# Mutations in a minibinder against a Desulforamulus ruminis plasmid stabilization system protein

The binder covered a strand edge and an adjoining helical face of the target, a plasmid stabilization system protein from Desulforamulus ruminis. This surface combined aromatic and aliphatic side chains with polar and charged ones.

Target sequence: MDENEKHYRVVISQHANGRMWKHFYFLARVSEKAAEQMLNTMLKDIRSLETLPMRNPFYESSYLPENKYRYLLSAQRYRIVYFIEKAESTVYVEDIEDCRQSY

Starting 82-residue binder: QKYYIDFKEYLAVYRKFKEKFKEFMEEVKLLRRRALDNPEDQREWKEKFWEALEELLDRMPVLIKGLRLDAEEKKEKKKRKR

Folding the sequences together gives this model.
């Protein structure tokens, strides 16, 4: 398969899946429409990591290794945190965190 | 222990039950409205939400497996330290 057209298998950890539904739960308390829209957008964005997952910036954190994790901003507020295992042609989605609002 | 869910399969299961998800969303809306004016219902809203979500996902073994394992991990950590 051509490396430039390579599709990656995307897998989601149980932790990231749980956090996604937790974010859905908290948003649904305010607006069930917004929660549904957030969920649909996030699922689409996770799926998009099948192609060119290296295009997204590195995720910088005091707790995680440098130059390994990347993030994709989804639904204007959440970071899909993942890393790429090229030897396996697999994207591992490890977390979905809520970006704090600037106050 | 970490489990991973293949995301193509995740989406295929989700799409297969999309109409049931719409029914679930109507129930979430009703539960939310009840909870807004009654603090006792806020705890019940949380419990009913997760029960409804589990019922919806009962036909999505991949999604349910992921959610149940995460809940079990949190419960295990509260019981004893790892």
């Amino acid at each position: 398969m051509d490396e430039n057209e390579k599709h990656y298998r995307v897998v989601i950890s149980q932790h990231a899946n749980g956090r996604m539904w937790k974010h859905f739960y908290f948003l649904a308390r305010v607006s069930e429409k917004a929660a549904e829209q957030m969920l649909n957008t996030m699922l689409k964005d996770i799926r998009s990591l099948e192609t060119l997952p290296m295009r997204n910036p590195f995720y910088e954190s005091s707790y995680l290794p440098e130059n390994k994790y990347r993030y994709l901003l989804s639904a204007q507020r959440y970071r899909i945190v993942y890393f790429i295992e090229k030897a396996e042609s697999t994207v591992y989605v490890e977390d979905i965190e809520d970006c704090r609002q600037s106050y | 222990q970490k489990y991973y869910i293949d995301f193509k399969e995740y989406l295929a299961v989700y799409r297969k039950f999309k109409e049931k998800f719409k029914e679930f969303m109507e129930e979430v809306k009703l539960l939310r409205r009840r909870a807004l004016d009654n603090p006792e219902d806020q705890r019940e809203w949380k419990e009913k939400f997760w029960e409804a979500l589990e019922e919806l996902l009962d036909r999505m073994p991949v999604l349910i497996k992921g959610l149940r394992l995460d809940a079990e991990e949190k419960k295990e950590k509260k019981k004893r330290k790892r």

All structures and binding effects were computed and would need confirmation by experiment. Each design was compared with its parent, the best design up to that point. Residues belong to the binder unless identified as the target's.

## R32L/L69F

R32L/L69F was predicted to reduce affinity. In the first helix, R32 had formed a salt bridge with target E32 and hydrogen bonds to the target backbone at A28, R29 and V30. Leucine only rested against target R29, and position 69 made no steady contact, so the lost polar bonds were the likelier cause.

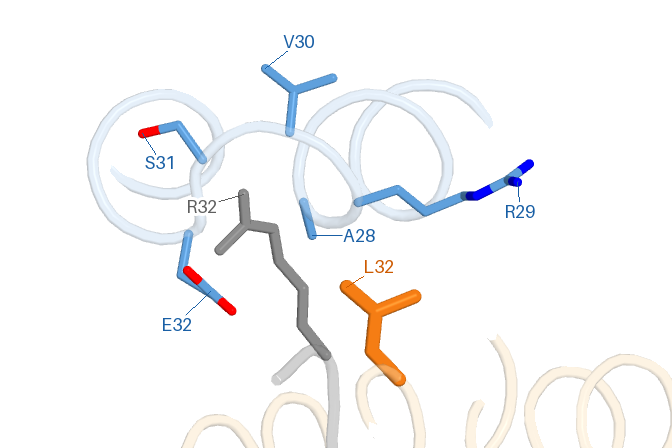
R32L near target A28 to E32, with the old side chain gray, the new one orange and target residues blue. These views use one predicted model apiece and draw its polar contacts as dashes; some don't hold up in repeat predictions, and the text doesn't count them.

## F7Y/K29D

Once F7Y/K29D was introduced, modelled binding stayed about the same, and the parent was retained. Y7 gained a hydrogen bond to the backbone of target L43 but lost target I12, while D29 no longer met target E32. Gains and losses may have balanced in the shifted pose.

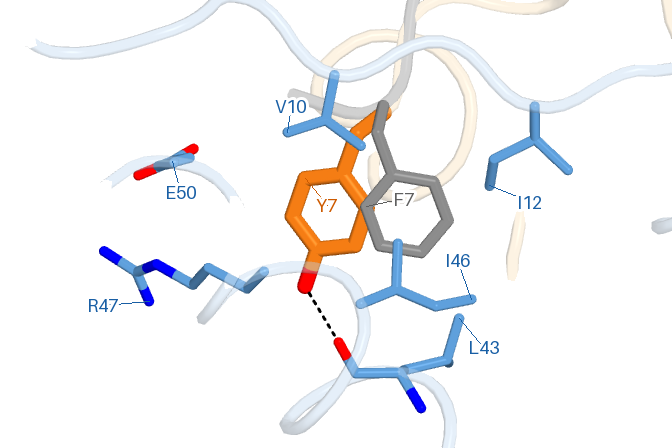
F7Y among target V10, I12, L43, I46 and R47.

## P61S/K65N/R68A

The computed effect of P61S/K65N/R68A was favorable, and this design became the parent. None of these second-helix positions contacted the target steadily before or after, although Y14 gained contact with target W21. Removing proline may have regularized the helix, but that change was not tested alone.

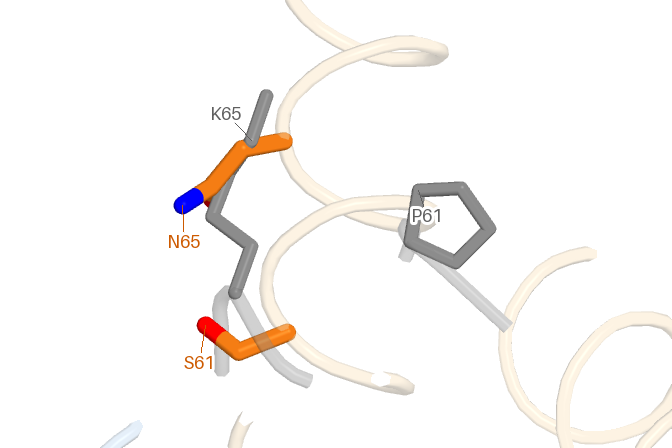
K65N and P61S, with the old binder overlaid on the new pose and no target residue near enough to draw.

## I5W/D6G/Y10L

I5W/D6G/Y10L greatly reduced predicted affinity. W5 added side-chain contacts with target I12 and N17, but G6 lost the salt bridge to target R9, and L10 lost hydrogen bonds to target N17 and W21. The pose shifted, and glycine may also have loosened the binder's strand.

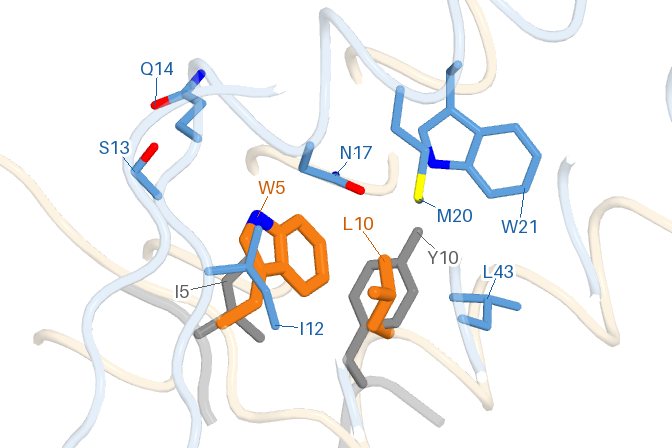
Y10L and I5W near target I12, N17, M20, W21 and L43.

## Y3F/F7Y/R32H

With Y3F/F7Y/R32H, the modelled interaction weakened sharply. In a shifted pose, F3 kept its backbone bond to target Q14, and Y7 again traded target I12 for a hydrogen bond. H32 lost all of arginine's steady contacts, including the salt bridge to target E32, a plausible contributor to the decline.

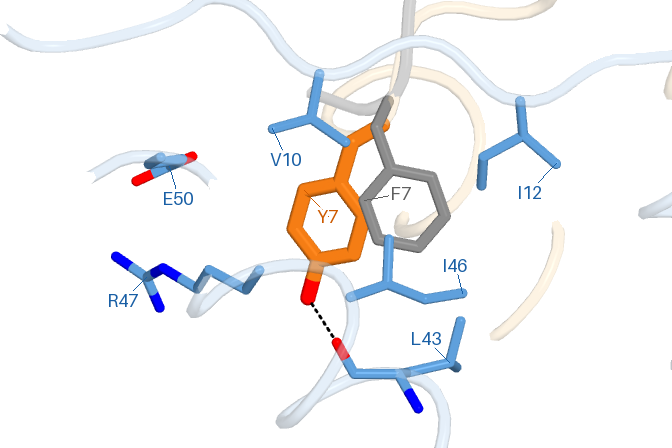
F7Y beside target V10, I12, L43, I46 and R47.

## Y3A/F7L/L69D

Y3A/F7L/L69D was favorable for predicted binding and was carried forward. A3 kept its backbone bond and settled against target Q14, which D69 grazed. The smaller L7 retained target V10, I46 and R47 but released target I12 and L43. As the pose shifted, Y4 and Y10 reached target I12 and I5 reached target Q14. A closer fit along the strand may have outweighed contacts lost by F21 and R32.

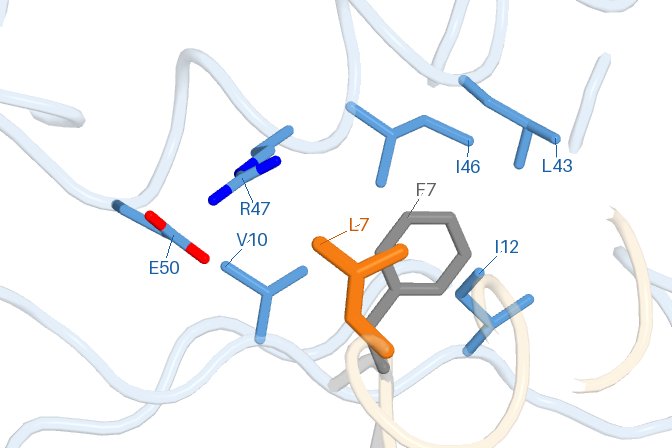
F7L among target V10, I12, L43, I46 and R47.

## M25E/L57E/S61A

M25E/L57E/S61A was predicted to lower affinity greatly. L57 had covered target W21, F24 and Y25, an aromatic patch poorly suited to glutamate, and E57 largely left it. E25 placed a like charge near target E36, while A61 lost contact with target N17 and W21.

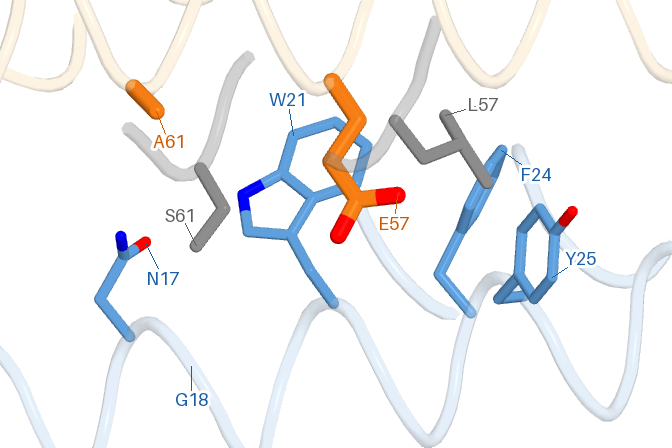
L57E and S61A near target N17, W21, F24 and Y25.

## F17Y/K29R/L57F

After F17Y/K29R/L57F, computed binding weakened markedly. Y17 lost target W21 and F24, and F57 kept only W21 of the target's aromatic patch, suggesting that the larger side chains fitted poorly. Binder R29 touched target E32 without the former salt bridge.

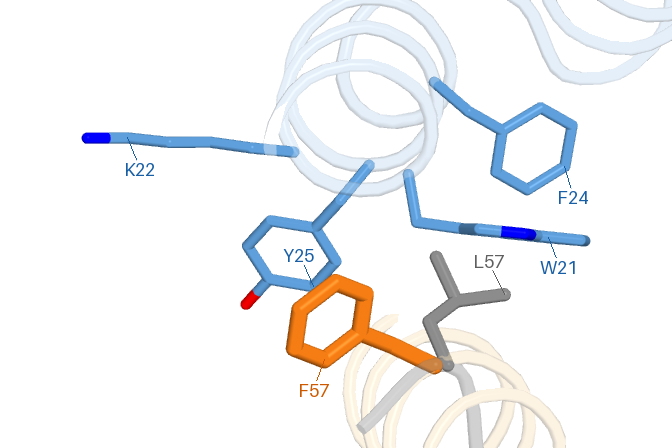
L57F beside target W21, K22, F24 and Y25.

## F17I/E54N/I64P

The predicted effect of F17I/E54N/I64P was strongly unfavorable. I17 lost target F24, N54 lost target Y25, and P64 lost target N17 and W21. The pose moved, possibly because proline disturbed the second helix.

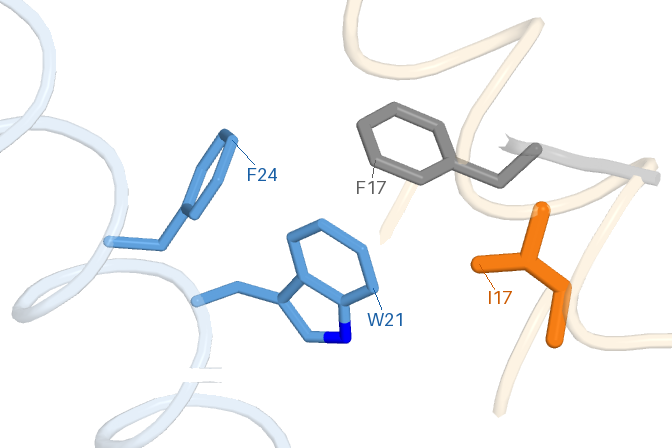
F17I beside target W21 and F24.

## A3Q/Y4S/E54I

A3Q/Y4S/E54I sharply reduced modelled affinity. Y4 had spanned target V11, I12, S13 and Y92 and hydrogen-bonded to target E94, whereas the small serine reached only target V11. Q3 kept just its backbone bond to target Q14, and I54 lost target Y25, so all three mutations may have contributed.

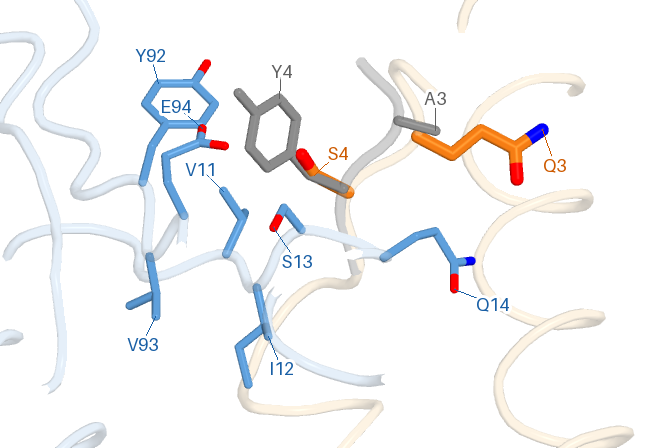
Y4S and A3Q near target V11 to Q14, Y92 and E94.

## L7M/Y14N/F21Y

Once L7M/Y14N/F21Y was introduced, predicted binding weakened greatly. In the parent, L7 met target V10, I46 and R47; Y14 met target W21, L39, N40 and L43; and F21 met target F24, E32 and E36. The variant could not be placed reliably, leaving no new contacts to explain the result.

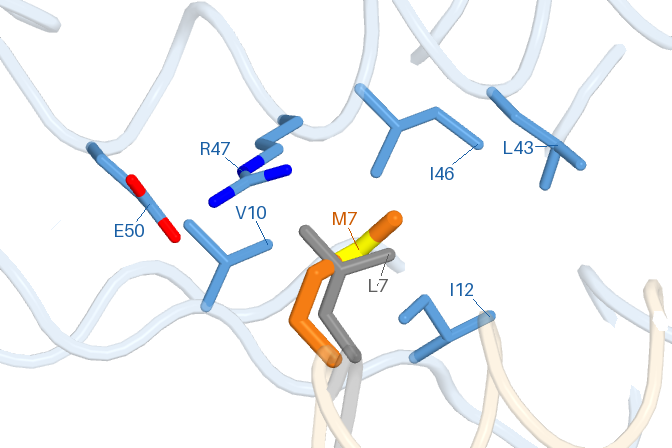
L7M with target V10, I12, L43, I46 and R47.

## F17V/D69T

F17V/D69T was highly unfavorable for computed binding. Like isoleucine, valine at position 17 kept target W21 but lost target F24 in a shifted pose, suggesting that spanning both required more reach. T69 gave up only a marginal contact with target Q14.

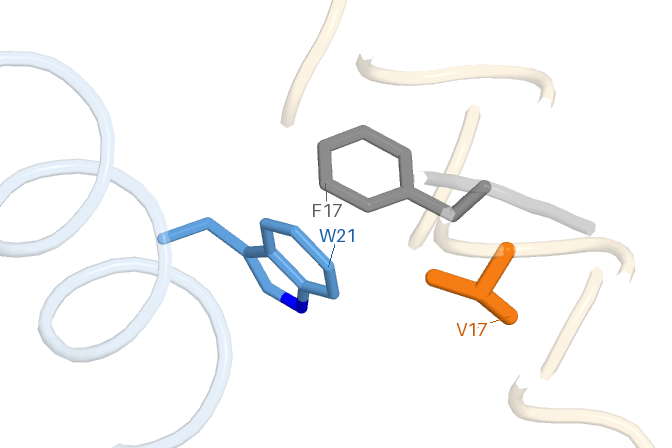
F17V beside target W21, with the old binder overlaid on the new pose.

## A3S/F49V/E54G

A3S/F49V/E54G caused a large drop in predicted affinity. S3 preserved the contacts with target Q14, V49 lost faint ones with target A28 and R29, and G54 only brushed target Y25. These modest changes did not readily explain the drop, although glycine may have destabilized the helix.

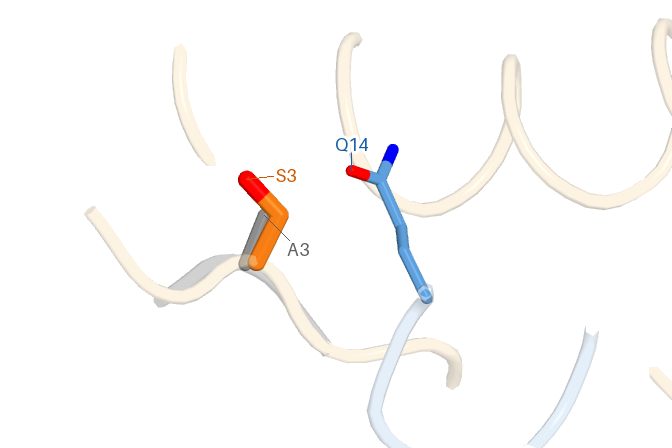
A3S beside target Q14.

## F17L/S61A

With F17L/S61A, the modelled interaction became much weaker. L17 lost target W21 and F24, while A61 lost target W21 and a backbone hydrogen bond to target N17. Both helices thus gave up contact with the same tryptophan, a possible cause.

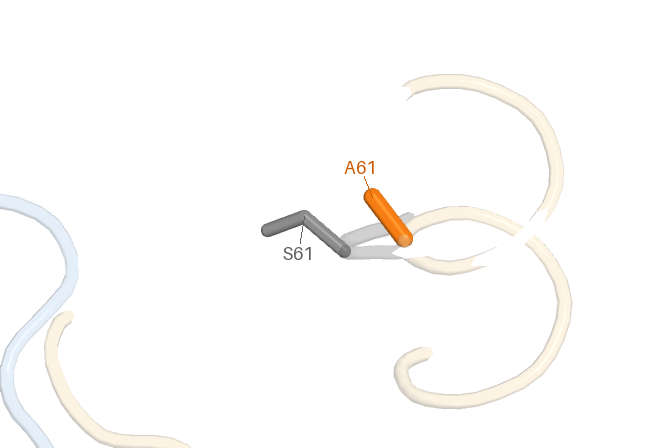
S61A, with the old binder overlaid on the new pose and no target residue near enough to draw.

## D6A/L7Q/M25R

The computed effect of D6A/L7Q/M25R was strongly unfavorable. A6 lost the salt bridge to target R9, and the polar Q7 lost the nonpolar target I46. New salt bridges from R25 to target E32 and E36 apparently could not compensate.

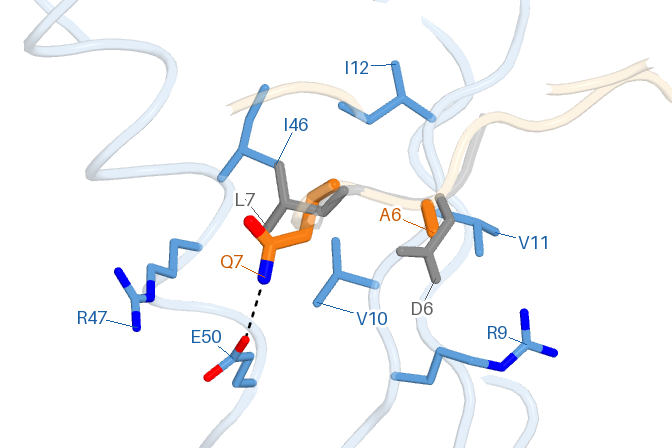
L7Q and D6A near target R9, V10, I46 and R47.

## Y10H/L11M/F49S

Y10H/L11M/F49S greatly lowered expected affinity. H10 kept a hydrogen bond to target N17, but both it and M11 lost target L43, probably leaving that hydrophobic side chain less covered. S49 lost light contacts with target A28 and R29.

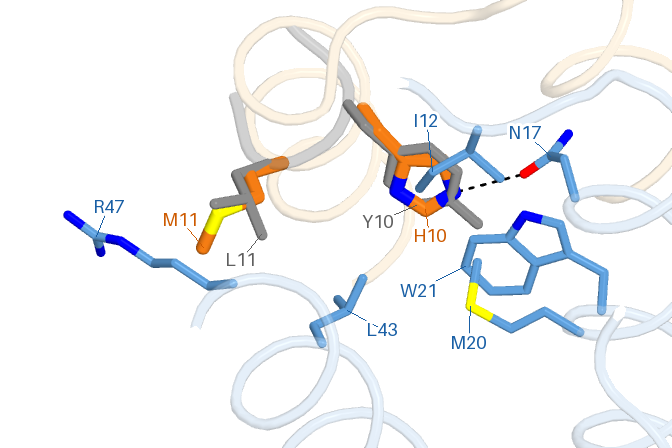
Y10H and L11M near target I12, N17, M20, W21, L43 and R47.

## Y10F/K29R

Once Y10F/K29R was introduced, predicted binding strengthened, and this design became the parent. F10 gave up hydrogen bonds to target N17 and W21 but nestled among target I12, M20, W21 and L43. Binder R29 preserved the salt bridge to target E32. The pocket may suit a nonpolar aromatic ring better than tyrosine, histidine or leucine, although position 10 was never changed alone.

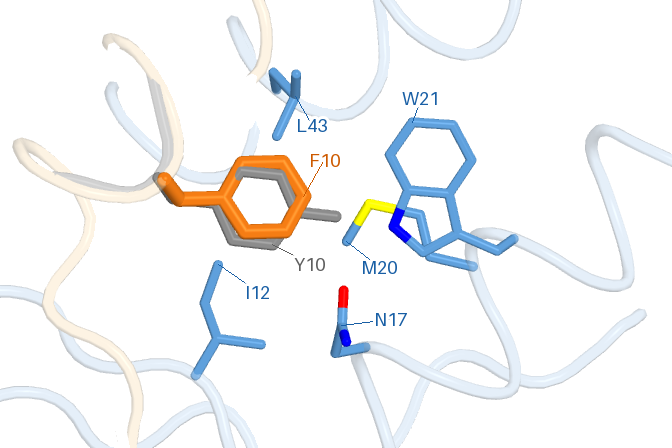
Y10F among target I12, N17, M20, W21 and L43.

## Y14T/W50I

Y14T/W50I was unfavorable for modelled binding. T14 contacted target W21, L39 and L43 but lost the hydrogen bond to target N40. I50 only skimmed target R29, against which tryptophan had rested, so both replacements may have been too short.

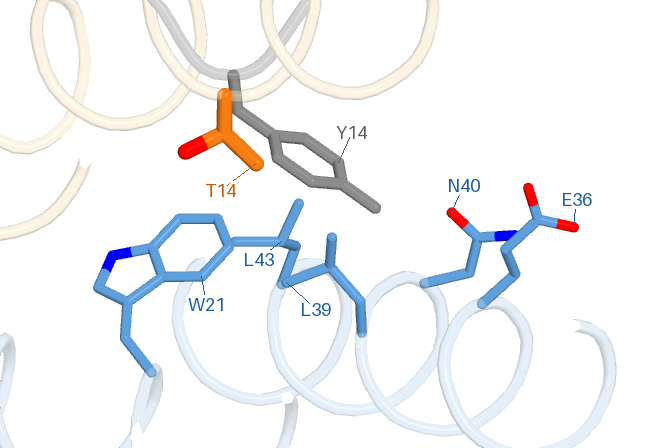
Y14T near target W21, L39, N40 and L43.

## Y3A/F7L/Y10F/K29R/P61S/K65N/R68A/L69D

The best design combined P61S/K65N/R68A, Y3A/F7L/L69D and Y10F/K29R. It was predicted to bind far better than the starting binder, with a confidently modelled interface.

Final sequence: QKAYIDLKEFLAVYRKFKEKFKEFMEEVRLLRRRALDNPEDQREWKEKFWEALEELLDRMSVLINGLADDAEEKKEKKKRKR

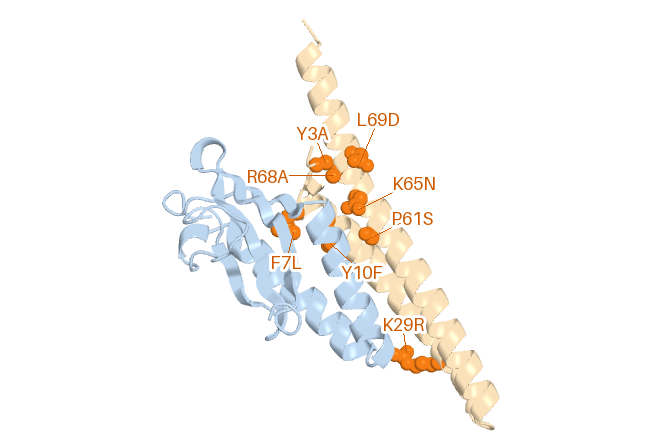
The final complex, with the target pale blue, the binder pale orange and side chains that differ from the start as orange spheres.

The predictions favored a binder whose backbone paired with target V10, I12 and Q14, supported by a broad tyrosine at position 4 and salt bridges from K2 to target E94 and from D6 to target R9. On the helical face they favored hydrophobic side chains: L7 against target I46, F10, L11 and Y14 around target L43, and F17 and L57 over target W21 and F24. Polar contacts bordered this core, linking Y14 to target N40, S61 to target N17, and a basic residue at position 29 to target E32.

Because mutations came in groups, preferences at single positions remained inferences. The predictions disfavored designs that shrank Y4 or Y14, removed the charge of D6, replaced F17, E54, L57 or S61, put glutamate against the target's aromatic or acidic patches, or introduced proline or glycine into the second helix.